A nanobody against 7-cyano-7-deazaguanine reductase

A phenylalanine on one of the target's helices sits among the loops of the starting nanobody, with a lysine and an arginine each about a helical turn away. The target is an NADPH-dependent 7-cyano-7-deazaguanine reductase from the PVC group of bacteria, possibly just one domain of it.

Target sequence: MTDETKLTGLTLLKKGETRYPTSPDEAKLETFENANQGRNYWITFKTSEFTSLCPITGQPDFATITIEYIPNKICVESKSLKLYLFSFRQTGTFYEEIVNRIYTDLEKELQPKRLVVNGDFTARGGITSSVKIDSAEA

Starting nanobody: QVKLEESGGGLVQAGGSLRLSCAASGSTDSIVLMGWFRQAPGKEREFVADIPLETGITYYADSVKGRFTIYRDNYKNTVYLQMNSLKPEDTAVYYCNAFDLDLFRQYWGQGTQVTVSS

All structures and binding effects here are computed, not measured. Numbering is sequential along each chain and follows no antibody scheme. Each variant is compared with the template, the best design up to that point.

We begin with Q106N in the binder's CDR3, where Gln106 only grazes the target's Glu49, Thr51 and Phe62. The variant is predicted to bind better and becomes the template. The pose shifts and Asn106 hydrogen-bonds to Glu49, so the shorter amide may be better placed to meet that carboxylate.

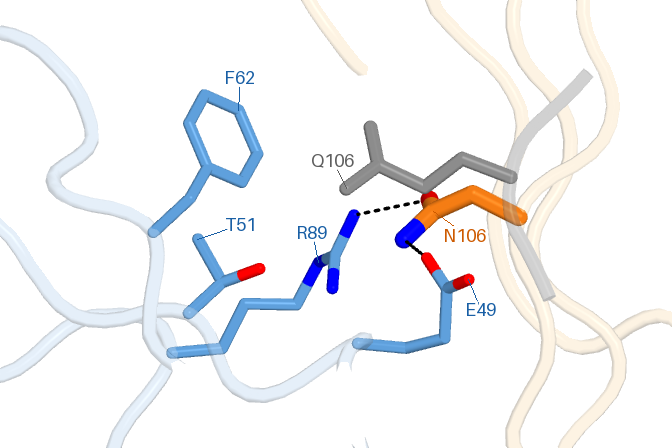
Q106N near the target's Glu49, Thr51 and Phe62, with the old side chain gray, the new one orange and target residues blue. Only one of the repeated predictions is pictured each time, with dashes for its possible hydrogen bonds; the text goes by what most predictions agree on, which may be fewer bonds.

D29E/L53I changes Asp29 in CDR1 and Leu53 in CDR2, neither in steady contact with the target. Predicted binding stays about where it was, and the template is kept. The new residues find no lasting partner either, which probably explains the indifference.

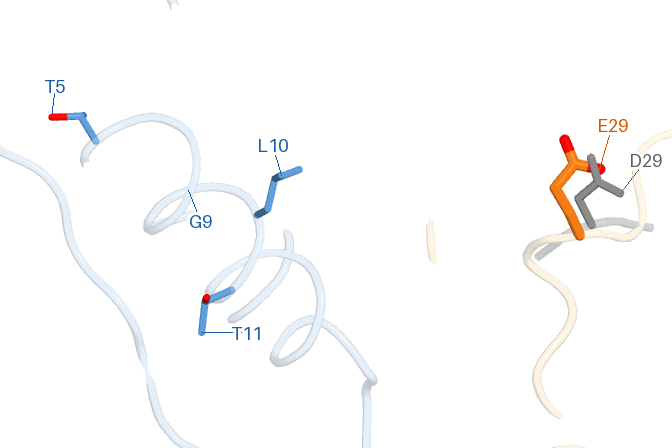
D29E, with the target's Thr5, Gly9, Leu10 and Thr11.

F104W enlarges a CDR3 ring that lies against the target's Thr47, Glu49, Lys82, Leu85 and Phe86. Predicted affinity falls sharply. The variant has no reliable pose to inspect, but the indole may be too bulky for this spot between strand and helix.

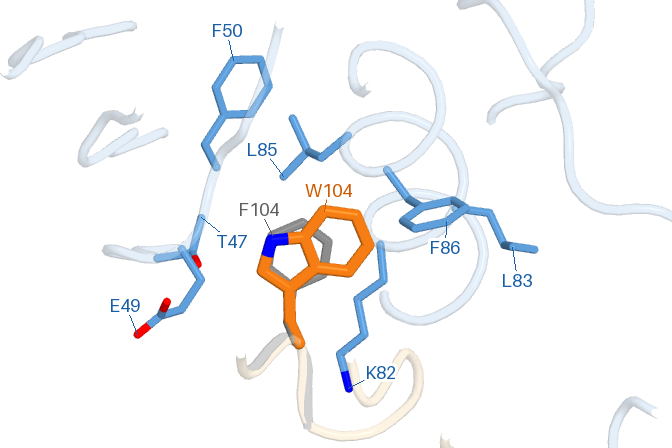
F104W laid onto the template's pose, among the target's Thr47, Glu49, Lys82, Leu85 and Phe86.

F104I puts a branched aliphatic side chain in place of the same ring. By the model's reckoning, this is a far weaker binder than the template. No convincing complex emerges, suggesting that hydrophobicity alone cannot replace the flat ring.

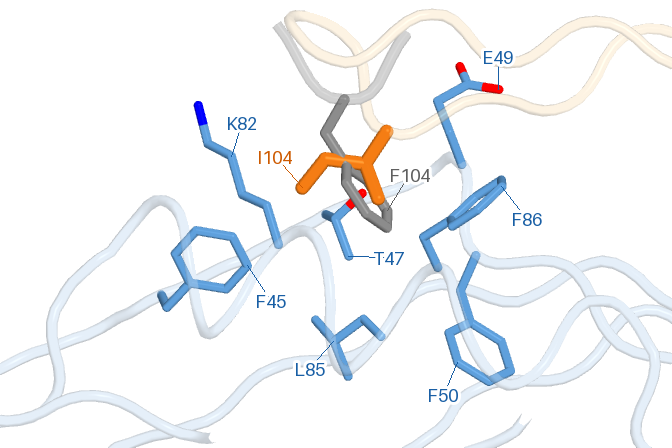
F104I, with the target's Thr47, Glu49, Lys82, Leu85 and Phe86.

F99R replaces another CDR3 phenylalanine, which rests on the target's Phe86. The variant is expected to bind much worse, and its placement is uncertain. Arginine gives up the contact between aromatic rings, a likely cost, and may bring unwelcome charge near the target's Arg89.

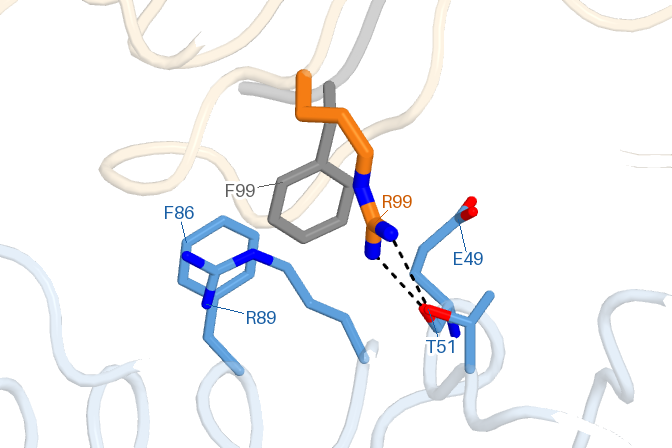
F99R beside the target's Glu49, Phe86 and Arg89.

D29P/N106S alters the binder's Asp29, which has no steady contact, and Asn106, which hydrogen-bonds to the target's Glu49. Modelled binding gets worse. Ser106 keeps that bond and Pro29 finds no partner, but the pose shifts and the binder's framework Phe47 loses a backbone hydrogen bond to the target's Gln59. That loss may matter, though neither substitution can be singled out.

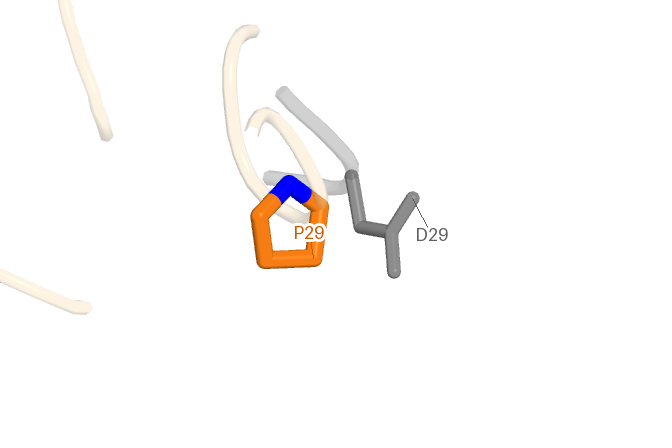
D29P, with the old binder laid onto the new pose and no target residue close enough to draw.

N97H/F99N changes two CDR3 residues: Asn97, which brushes the target's Arg89, and Phe99, the partner of its Phe86. Predicted affinity drops steeply, with no dependable pose. Losing the ring is a plausible cause, but the histidine could contribute.

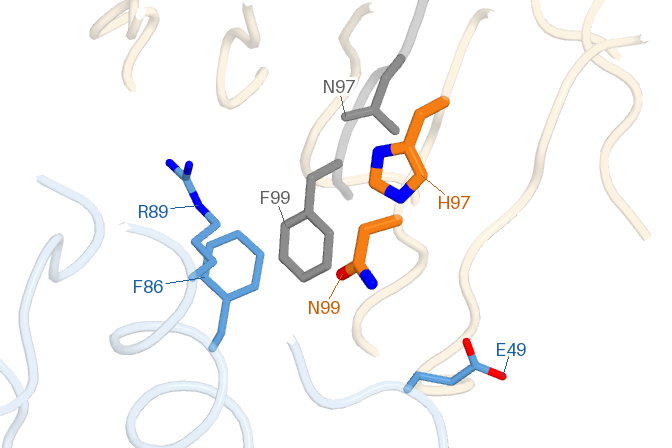
N97H/F99N, with the target's Glu49, Phe86 and Arg89.

P52L/E54D lies in CDR2. Pro52 has no steady contact, while Glu54 leans on the target's Tyr20 and hydrogen-bonds to its backbone. The model rates this variant a stronger binder, and it becomes the template. In a shifted pose, Asp54 keeps both interactions and Leu52 reaches the target's Phe86. Extra nonpolar cover for that ring could explain the gain, although the two substitutions are never tested apart.

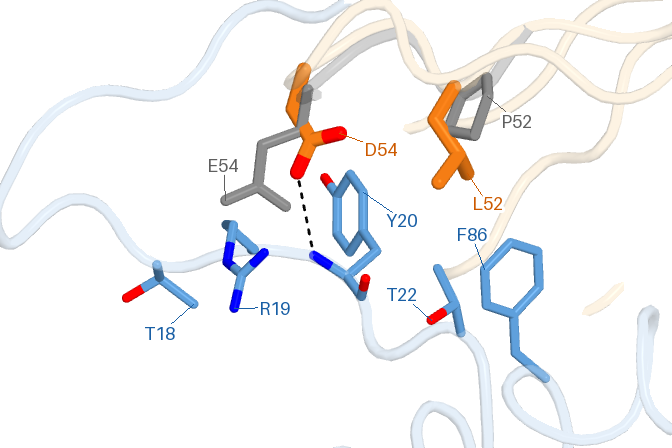
P52L/E54D with the target's Arg19, Tyr20 and Phe86, the old binder laid onto the new pose.

F104W returns on this new template, where Phe104 still touches the target's Thr47, Glu49, Lys82, Leu85 and Phe86. The variant is predicted to bind worse. This time there is a pose, a shifted one, in which Trp104 hydrogen-bonds to Thr47 and retains the packing except against Glu49. The added bond apparently does not pay for accommodating a larger ring.

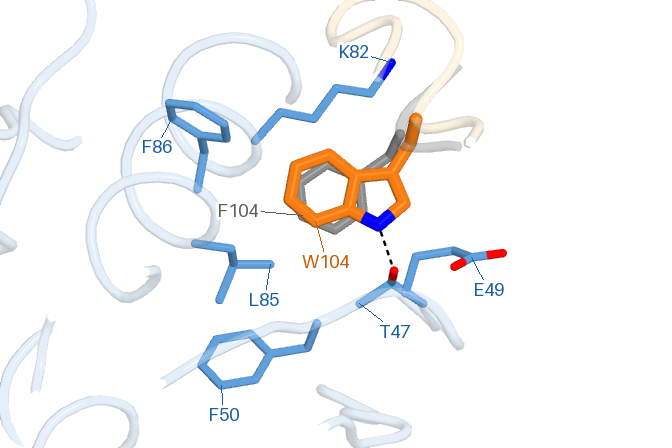
F104W among the target's Thr47, Glu49, Lys82, Leu85 and Phe86.

F104E offers those same target residues a carboxylate instead of a ring. Computed binding gets much worse. As the pose shifts, Glu104 hydrogen-bonds to Thr47 and lies against Lys82, but loses Leu85 and Phe86. A polar contact seems a poor trade for that packing, and the target's acidic Glu49 may also repel it.

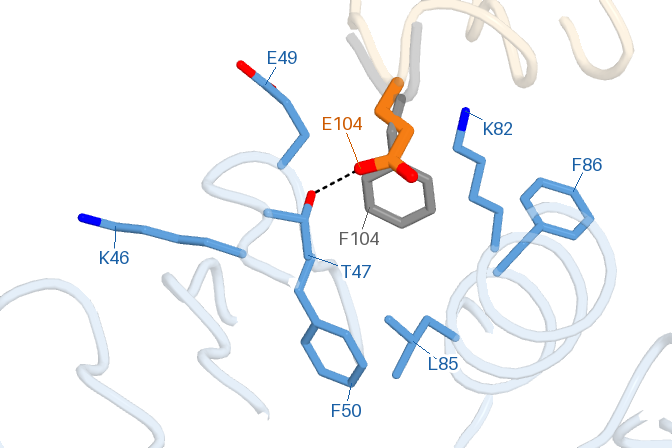
F104E, with the target's Thr47, Glu49, Lys82, Leu85 and Phe86.

F99T/L101Y changes two CDR3 residues that meet the target's Phe86, with Leu101 also touching its Lys82 and Leu83. Expected affinity decreases greatly, and the model cannot place the binder with confidence. Threonine may cover too little of Phe86, or tyrosine may crowd the helix, and this pair cannot tell us which.

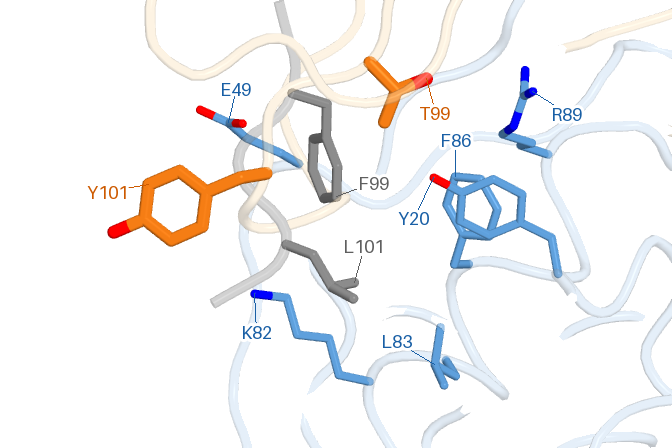
F99T/L101Y, with the target's Lys82, Leu83 and Phe86.

D50Q/Y59W is in CDR2, where Asp50 skims the target's Arg89 and Gln90, and Tyr59 lies against Gln90. By the model's reckoning, the variant is a weaker binder. The pose moves, Gln50 only brushes Gln90, and Trp59 adds a contact with the target's Thr22. Removing a negative charge near Arg89 might hurt, but the contacts do not settle the cause.

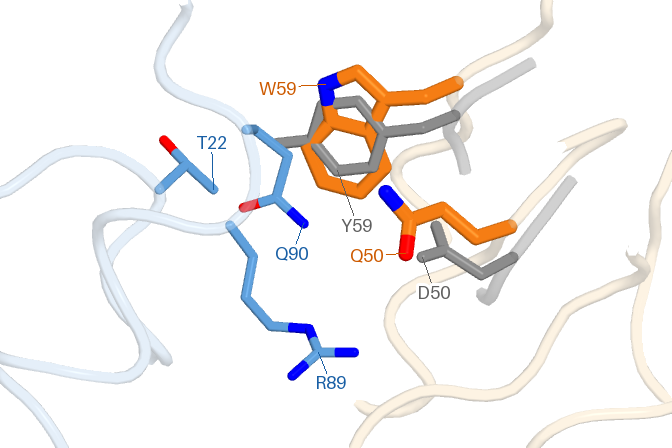
D50Q/Y59W near the target's Thr22, Arg89 and Gln90.

F99V swaps the binder's ring on the target's Phe86 for a small hydrophobic side chain. The variant is predicted to bind far worse, with no trustworthy pose. Since valine fares as badly as the polar replacements, the position probably needs phenylalanine's reach or aromatic face.

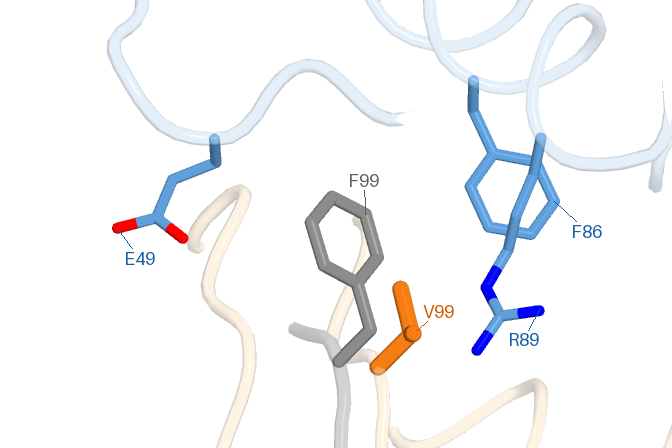
F99V beside the target's Glu49, Phe86 and Arg89.

T55R changes a CDR2 threonine that touches the target's Arg19. Predicted binding gets better, and this becomes the template. Arg55 lies against Arg19 despite their like charges and hydrogen-bonds to the backbone of the target's Tyr20. The pose also shifts, and the binder's Asp50 gains a salt bridge with the target's Arg89. These new interactions plausibly outweigh the repulsion.

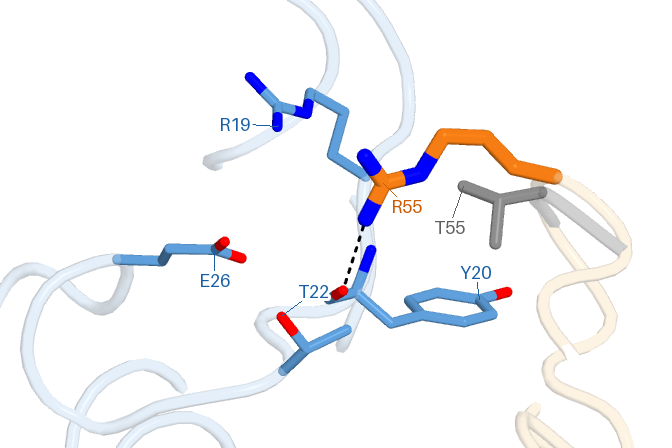
T55R with the target's Arg19 and Tyr20, the old binder laid onto the new pose.

F104A cuts back to a methyl group the binder's ring that spans from the target's Thr47 and Glu49 to its helix. Modelled affinity decreases sharply. In the altered pose, Ala104 hardly reaches Thr47 and Glu49 and loses the helix, presumably leaving the space unfilled.

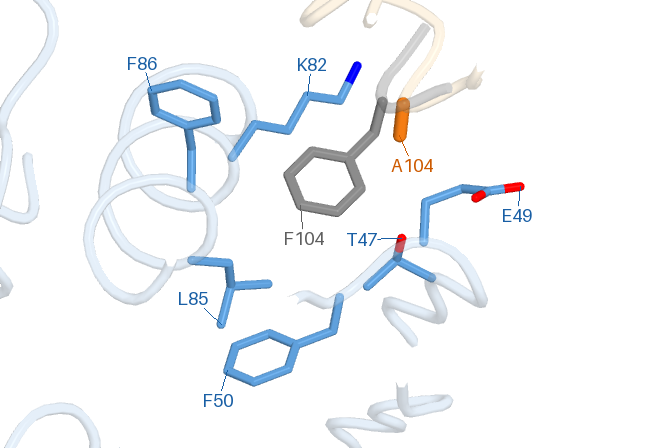
F104A, with the target's Thr47, Glu49, Lys82, Leu85 and Phe86.

The best design overall carries P52L/E54D/T55R/Q106N. It is predicted to bind far better than the starting nanobody, with a confidently modelled interface.

Final nanobody: QVKLEESGGGLVQAGGSLRLSCAASGSTDSIVLMGWFRQAPGKEREFVADILLDRGITYYADSVKGRFTIYRDNYKNTVYLQMNSLKPEDTAVYYCNAFDLDLFRNYWGQGTQVTVSS

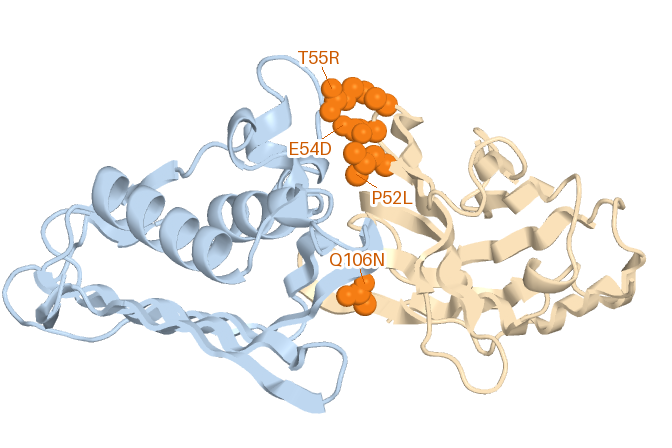
The whole final complex, target pale blue and binder pale orange, with side chains that differ from the start as orange spheres.

The predictions favor a binder that surrounds the target's Phe86 with nonpolar side chains, here Val32, Leu33, Leu52, Phe99, Leu101 and Phe104. Phenylalanine is preferred over everything tried at binder positions 99 and 104. Avoid shrinking or charging either, and avoid tryptophan at 104, even though it can add a hydrogen bond.

Around that core, the predictions favor polar partners: asparagine at binder position 106 for the target's Glu49, aspartate at 50 for its Arg89, and Asp54 and Arg55 for the backbone of its Tyr20. The binder's framework also takes part, with Phe37 and Phe47 on the target's Pro60 and Glu44 paired with its Arg124, though these go untested by substitution. Conservative changes at binder positions 29 and 53, which lack steady contacts, bring no predicted gain.